# Side-chain swaps in a nanobody against a Salinibacter ruber antitoxin

Target sequence: MSQNVMAVPTQRSTETISLPSYLPASEEPATETVEAIREGLPAEVLGWLKERLGLTAEELAGVIHISRRTMSRRKKEGRLKPDESERAVRLIRLYRRAAEVLGGPEEATGWLREKNFALGGETPLQFADTEPGARRVERLLGQIEHGIPT

Starting nanobody (VHH) sequence: QVQLVESGGGLVQTGDSLRLSCAASGRTSSIYSMGWFRQAPGKERELVAAIRWSDGSTYYADFAKGRFTISRDNAKNMLYLRMSSLKPEDTAVYYCAANGLKVDKYPLALFAYWGQGTQVTVSS

Predicted starting complex, target first:
Amino acid sequence: MSQNVMAVPTQRSTETISLPSYLPASEEPATETVEAIREGLPAEVLGWLKERLGLTAEELAGVIHISRRTMSRRKKEGRLKPDESERAVRLIRLYRRAAEVLGGPEEATGWLREKNFALGGETPLQFADTEPGARRVERLLGQIEHGIPT
Amino acid sequence: QVQLVESGGGLVQTGDSLRLSCAASGRTSSIYSMGWFRQAPGKERELVAAIRWSDGSTYYADFAKGRFTISRDNAKNMLYLRMSSLKPEDTAVYYCAANGLKVDKYPLALFAYWGQGTQVTVSS
Repeated sequence: MSQNVMAVPTQRSTETISLPSYLPASEEPATETVEAIREGLPAEVLGWLKERLGLTAEELAGVIHISRRTMSRRKKEGRLKPDESERAVRLIRLYRRAAEVLGGPEEATGWLREKNFALGGETPLQFADTEPGARRVERLLGQIEHGIPT
Repeated sequence: QVQLVESGGGLVQTGDSLRLSCAASGRTSSIYSMGWFRQAPGKERELVAAIRWSDGSTYYADFAKGRFTISRDNAKNMLYLRMSSLKPEDTAVYYCAANGLKVDKYPLALFAYWGQGTQVTVSS
């Protein structure tokens, strides 16, 4: 370990987020992600999302647009529908990106769940319930990563 | 929850100095960094200066370097902005903002807590 660094970085190391085995570790190859969505993700992804993002069933239902009754049915069936799977993948992508930019999973969940002036007072999580909203949340993370003044 | 209240704005003339204050209350132990932002009519809100709460490390926007000084008083939970050599272009509402995430960057999107703002008007 080098002892000559006067400005020891604060704990900003990027912690790797462990993904479910049925999703690729990187966004390449995109083909595997498309195939996973078309087949339908295992319903266990719902529990994974709740645990990792600290969500209630109601919050998850709102972001991925699946009623609580439908969530119960999907768990019994074992798989999500393709559209539900796409929304789950989108949320996982935002979570990964936030953890990468903000320095870890706890920082990511904190930021995603706090009201944000740049989003009109909604949380990034609430805003991510549509594709345009998710893209805007990704744009905000890019602004944070690069420190770009608006 | 952190509550922020700005004060010290007003009408001044070109070349004057002014000191803005921001009182933080609530869960102030959760503050990691604070900053001053400003918004002129018809423009986007922009960073003026920021400070890391623990060690006082500062960052300034280019237009503020040499003219503005950000400082803090941890014991009183106060943030200050001393503005000197004021120009009409500095006319804006000035906002105090706070961030609880351990991130050493200061974009608008990072800050979760905001004051109501204080008007600064610089006449010719």

The target was the antitoxin component (TIGR02293 family) of a toxin-antitoxin system from Salinibacter ruber. The site lay mainly on helices and loops toward its C-terminal end. Residues are numbered sequentially along each chain, not by an antibody scheme. All structures and effects on binding came from computation, and none was measured.

In the starting model, the binder's CDR3 loop made most of the contacts. Its Leu101, Val103 and Pro107 rested against target Trp111, Leu102 and Ile144, respectively. Binder Ala109 formed backbone hydrogen bonds to target Trp111 and Asn116 and sat against Leu140 and Ile144. Near the target's N-terminus, binder Asp104 hydrogen-bonded to Thr10, and binder Lys105 lay close to the similarly charged Arg12. Two binder framework residues, Arg45 and Trp114, leaned on target Phe117.

## Step 1: Tyr32Lys

The first swap put lysine in place of binder Tyr32, a CDR1 residue with no consistent target contact. The variant was predicted to bind worse than the starting design, which was kept.

It could not be placed on the target with confidence, so contacts did not explain the loss. The tyrosine ring may have supported the binder's own loops in a way that a flexible, charged chain could not.

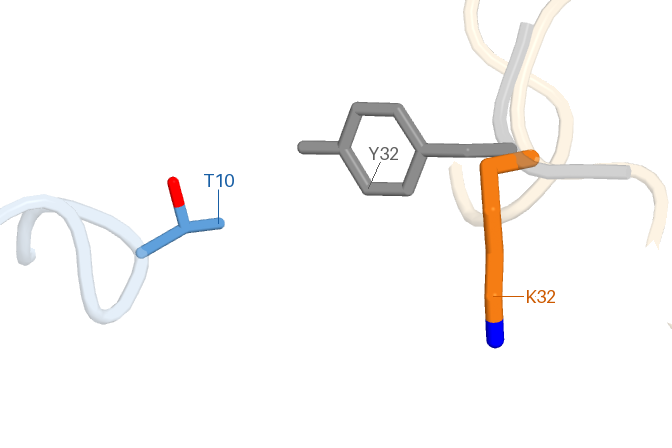
Tyr32Lys is overlaid on the earlier design's pose near target Thr10, with the old side chain gray, the new one orange and the target blue. These views use one predicted model apiece and draw its polar contacts as dashes; only those that persist from model to model count as bonds in the text.

## Step 2: Tyr32Gln

The same tyrosine, still without a regular partner on the target, was changed to glutamine. This design came out behind the start in the prediction and was dropped.

Again there was no reliable model of the complex. Since a neutral and a charged replacement both lost ground, removal of the aromatic ring seemed a likelier cause than the added charge.

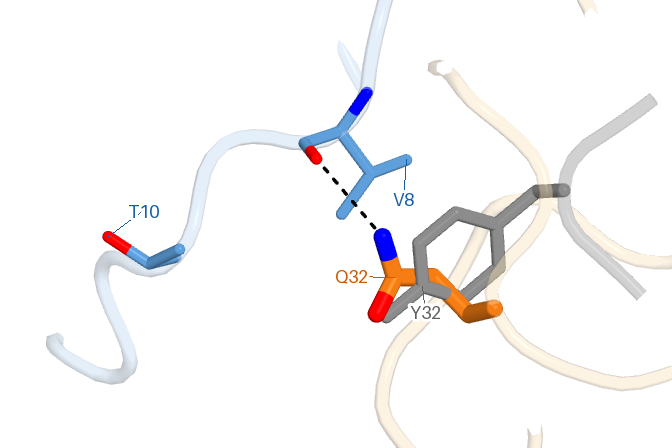
Tyr32Gln is shown with target Val8 and Thr10.

## Step 3: Leu108Ala

Binder Leu108, in CDR3, only grazed target Phe117 and Ala118, and was shortened to alanine. The swap was computed to be strongly favorable, and the variant became the best design so far.

Ala108 settled against target Phe117, and binder Ala112 gained a contact with target Glu114. The leucine had probably been too bulky to fit well, whereas a methyl group could let this stretch of CDR3 approach the target loop more closely.

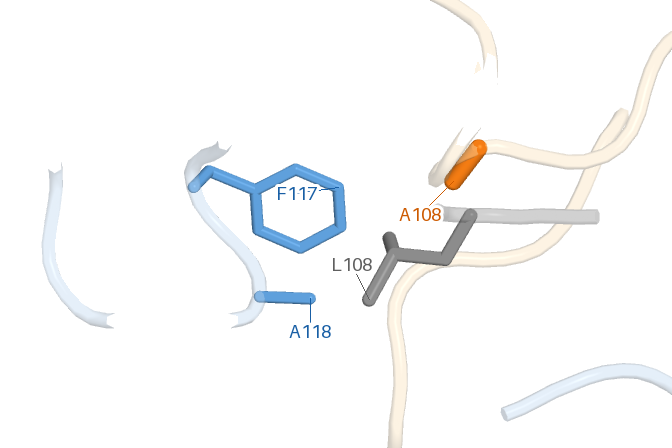
Leu108Ala is shown beside target Phe117 and Ala118.

## Step 4: Leu101Val, Lys105Tyr and Tyr106Gly

Three CDR3 swaps were made together. In the best design so far, binder Leu101 lay against target Gly110 and Trp111, Lys105 hydrogen-bonded to the backbone of target Val101, and Tyr106 had no persistent contact. The combination was predicted to bind far more weakly and was discarded.

The variant's position on the target was uncertain. Valine may have fallen short of the tryptophan, tyrosine may have lost the lysine's hydrogen bond, and glycine may have loosened the loop. These effects could not be separated.

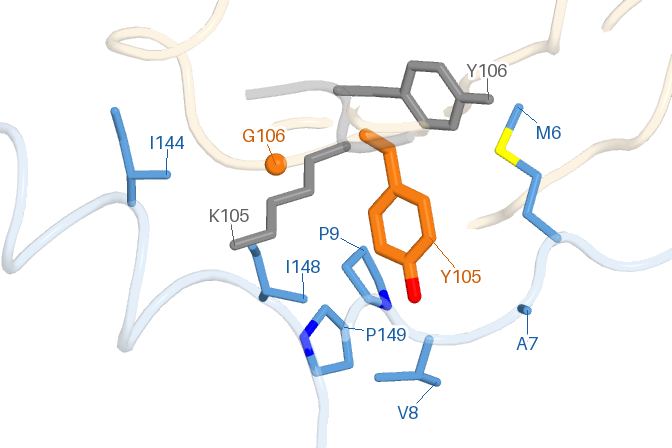
Lys105Tyr and Tyr106Gly are shown with target Met6 through Pro9, Ile144, Ile148 and Pro149.

## Step 5: Lys102Thr

Threonine replaced binder Lys102, a CDR3 residue in light contact with target Glu107. The change was predicted to diminish binding, so the lysine stayed.

Thr102 made a backbone hydrogen bond to target Arg12, but the new bond did not bring a net gain. One possible reason was the loss of attraction between lysine and glutamate, which can act without close packing.

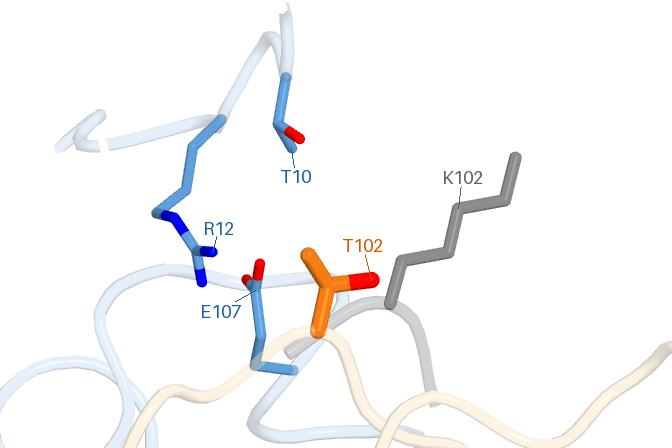
Lys102Thr is shown with target Thr10, Arg12 and Glu107.

## Step 6: Ala109Tyr, Ala112Ile and Tyr113Asp

This step changed three residues late in CDR3. Binder Ala109 made backbone hydrogen bonds to target Trp111 and Asn116 and touched Ile144. Binder Ala112 rested on target Glu114, which binder Tyr113 only brushed. The variant came out far behind the best design so far in the prediction and was set aside.

No dependable binding arrangement emerged. Larger side chains at the two alanines could have pushed the loop off the target, and the aspartate could have repelled Glu114, but no single swap could be blamed.

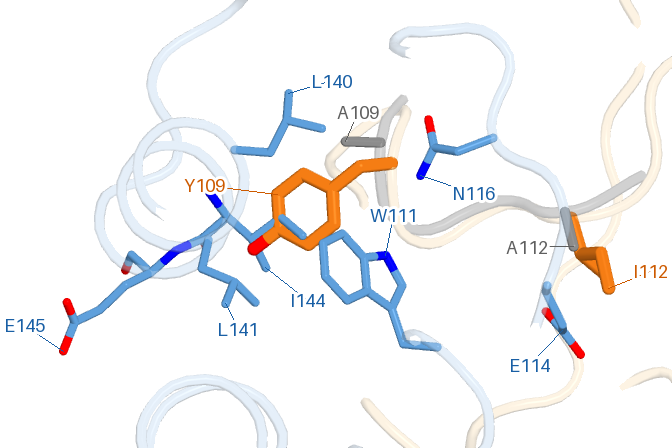
Ala109Tyr and Ala112Ile are overlaid on the earlier design's pose among target residues including Trp111, Glu114, Asn116, Leu140 and Ile144.

## Step 7: Lys105Val

Binder Lys105, the CDR3 residue hydrogen-bonded to the backbone of target Val101, became valine. The swap was computed to be highly unfavorable and was not carried forward.

The complex could not be modelled reliably. Lysine can reach a backbone carbonyl with its terminal amine, while valine is short, branched and has no side-chain donor. Losing that reach and charge was a plausible cause, and may also have contributed in step 4.

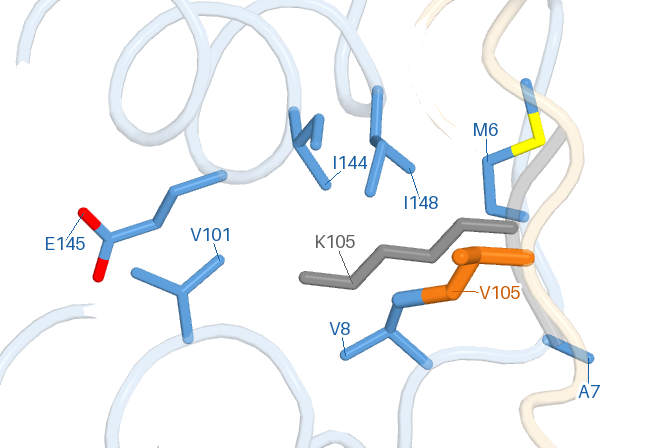
Lys105Val is shown with target Met6 through Val8, Val101, Ile144, Glu145 and Ile148.

## Step 8: Leu110Phe

Phenylalanine replaced binder Leu110, which made only glancing contact from CDR3 with target Leu102, Trp111 and Ile144. The variant was predicted to bind more tightly and became the best design so far, now carrying Leu108Ala and Leu110Phe.

Phe110 pressed against target Leu102 and Ile144. The binder shifted, bringing its Pro107 against target Gly147. Meanwhile binder Val103 left target Leu102, and binder Lys105 lost its hydrogen bond to target Val101. The larger ring probably filled a hydrophobic patch that leucine had hardly reached, outweighing those losses.

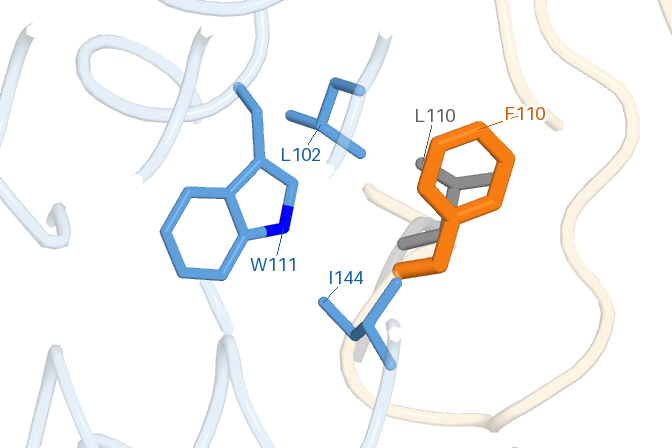
Leu110Phe is shown with target Leu102, Trp111 and Ile144.

## Step 9: Asn99Ser

Binder Asn99, near the start of CDR3, had no lasting contact with the target and was swapped for serine. Binding was predicted to be much worse than for the best design so far, and asparagine was retained.

The variant had no trustworthy placement, and the contacts offered no explanation. Asparagine may have helped shape CDR3 through hydrogen bonds within the binder.

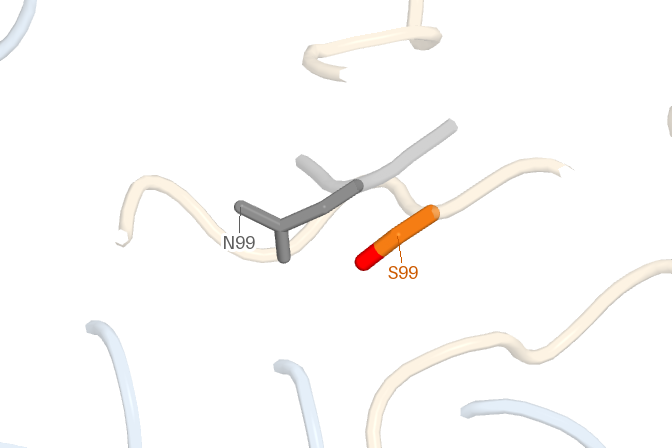
Asn99Ser is shown with no target residue near enough to be drawn.

## Step 10: Asp104Met

By this stage, binder Asp104 in CDR3 no longer held a regular target contact. Changing it to methionine left predicted binding about the same, and the best design so far was kept.

Met104 found no consistent partner either. The binder moved, restoring the bond from its Lys105 to the backbone of target Val101 while losing a contact between its Val103 and target Glu107. Those changes may have offset each other, with the side chain at 104 contributing little directly.

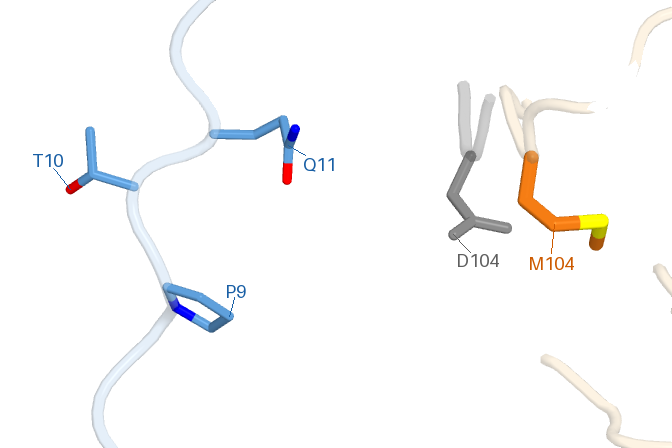
Asp104Met is shown near target Pro9, Thr10 and Gln11.

## Step 11: Gly100Ser

Serine was introduced at binder Gly100, a CDR3 position that did not regularly touch the target. The swap was predicted to diminish binding sharply, and the variant was dropped.

Ser100 did form a hydrogen bond to target Glu114, so the contacts did not account for the result. In this version of the loop, accommodating a side chain may have cost more than the bond returned.

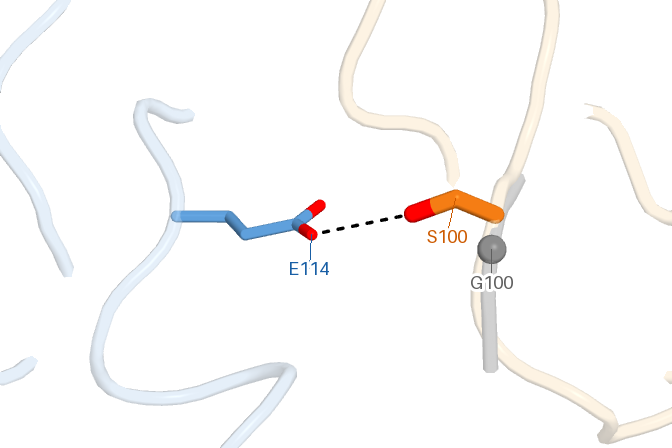
Gly100Ser is shown beside target Glu114.

## Step 12: Tyr59Leu, Leu101Phe and Ala109Gly

One CDR2 swap was combined with two in CDR3. Binder Tyr59 had no stable target contact, and Leu101 lay against target Gly110 and Trp111. Binder Ala109 held its backbone bonds to target Trp111 and Asn116 while touching Leu140 and Ile144. Together the swaps were computed to be very unfavorable, and none was kept.

The binding arrangement was left unresolved. Glycine may have removed useful packing and made the bonded backbone too mobile, or phenylalanine may have crowded the target helix. The effect of Tyr59Leu was equally inseparable from the rest.

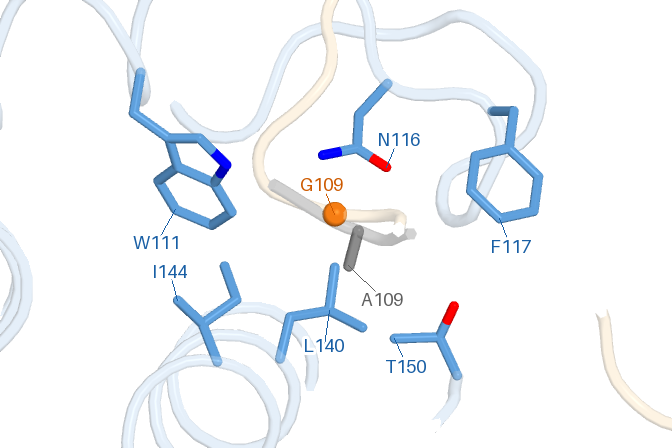
Ala109Gly is overlaid on the earlier design's pose with target Trp111, Asn116, Phe117, Leu140, Ile144 and Thr150.

## Step 13: Ala112Val

Binder Ala112, which rested against target Glu114, was enlarged to valine. The resulting design was predicted to bind far more weakly than the best design so far and was rejected.

No convincing placement was found. There was probably too little room for a branched side chain at this point in CDR3, a reading also consistent with the isoleucine in step 6.

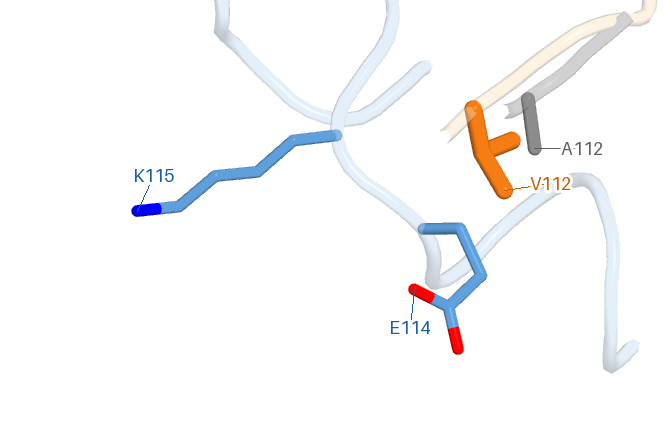
Ala112Val is shown with target Glu114 and Lys115.

## Step 14: Ala109Thr

Binder Ala109, with its backbone bonds to target Trp111 and Asn116 and its contacts with Leu140 and Ile144, was now changed on its own, to threonine. The variant came out behind in the prediction, so alanine remained.

Thr109 preserved the hydrogen bonds and the contact with target Leu140, but touched Phe117 instead of Ile144. Its branched, partly polar side chain likely suited this hydrophobic spot less well than a methyl group. The earlier tyrosine and glycine variants fitted a narrow size preference too, although both carried other swaps.

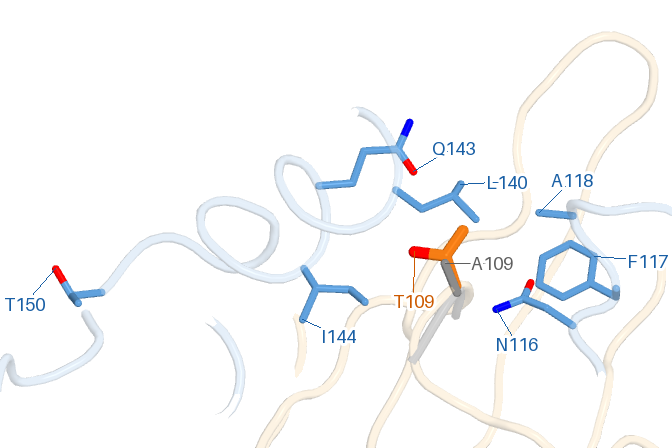
Ala109Thr is shown among target residues including Asn116, Phe117, Leu140 and Ile144.

## Step 15: Tyr59His, Gly100Ser and Pro107His

Three binder residues changed together. Tyr59 in CDR2 and Gly100 in CDR3 had no sustained target contacts, while Pro107 in CDR3 lay against target Gln143, Ile144 and Gly147. The combination was predicted to boost binding and became the best design so far.

His107 kept the contacts with target Gln143 and Ile144, reached Ile148 and Pro149, and hydrogen-bonded to the backbone of Ile148. The binder shifted, and its Lys105 regained the bond to the backbone of target Val101. Neither His59 nor Ser100 consistently touched the target.

Histidine offers both a flat ring and hydrogen-bonding nitrogens, which plausibly suited the target's C-terminal tail, but no variant isolated its contribution. Gly100Ser alone had been strongly unfavorable in the prediction, so its effect apparently depended on the accompanying swaps or was outweighed by them.

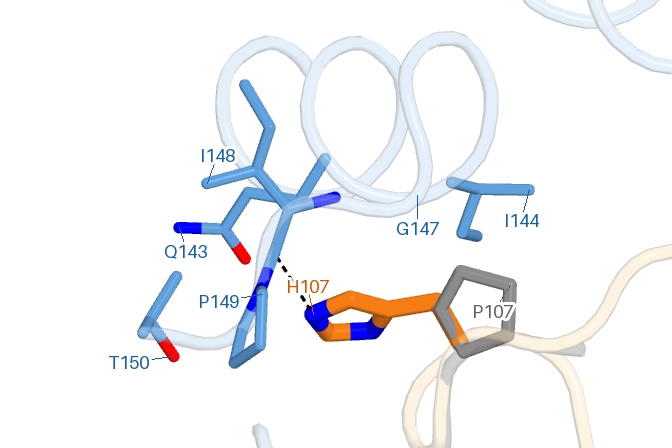
Pro107His is shown with target Gln143, Ile144 and Gly147 through Thr150.

## The final design

The design from step 15 was the best overall: QVQLVESGGGLVQTGDSLRLSCAASGRTSSIYSMGWFRQAPGKERELVAAIRWSDGSTHYADFAKGRFTISRDNAKNMLYLRMSSLKPEDTAVYYCAANSLKVDKYHAAFFAYWGQGTQVTVSS

It carried Tyr59His, Gly100Ser, Pro107His, Leu108Ala and Leu110Phe, and was predicted to bind far better than the start. Its interface was modelled with confidence and also included hydrogen bonds from binder Glu44 to target Thr150 and from binder Tyr113 to target Glu114.

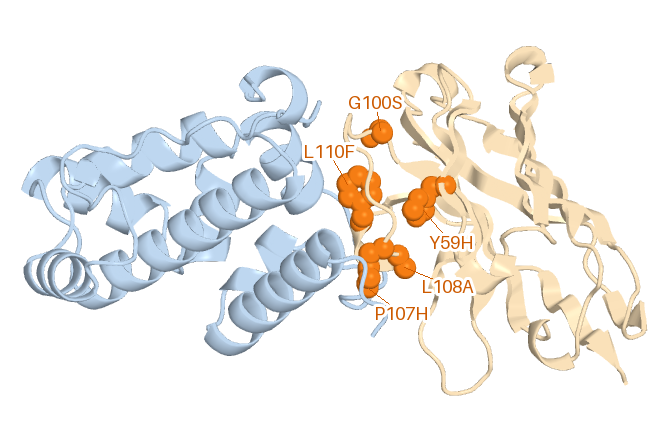
The whole final complex is shown with the target pale blue, the binder pale orange and the side chains that differ from the start as orange spheres.

## What the predictions favored for this target

The predictions favored an interface centered on binder residues 107 to 112, with small side chains where CDR3 ran close to the target. Alanine was preferred at 108 against target Phe117, at 112 against target Glu114, and at 109, where the backbone bonded to target Trp111 and Asn116. More bulk was favored at 110, where phenylalanine met target Leu102 and Ile144. Histidine at 107 engaged the target's tail, though it was tested only in combination.

Around this core, the best design kept Leu101 against target Trp111, a long hydrogen-bond donor at 105 for the backbone of target Val101, and lysine at 102. Binder framework residues Arg45 and Trp114 covered target Phe117.

The predictions argued against branched side chains at binder positions 109 and 112, a short hydrophobic residue at 105, and threonine at 102. They also called for care with binder Tyr32, Asn99 and Gly100, where the single swaps tried were computed to be unfavorable even though the original residues made no regular contact with the target.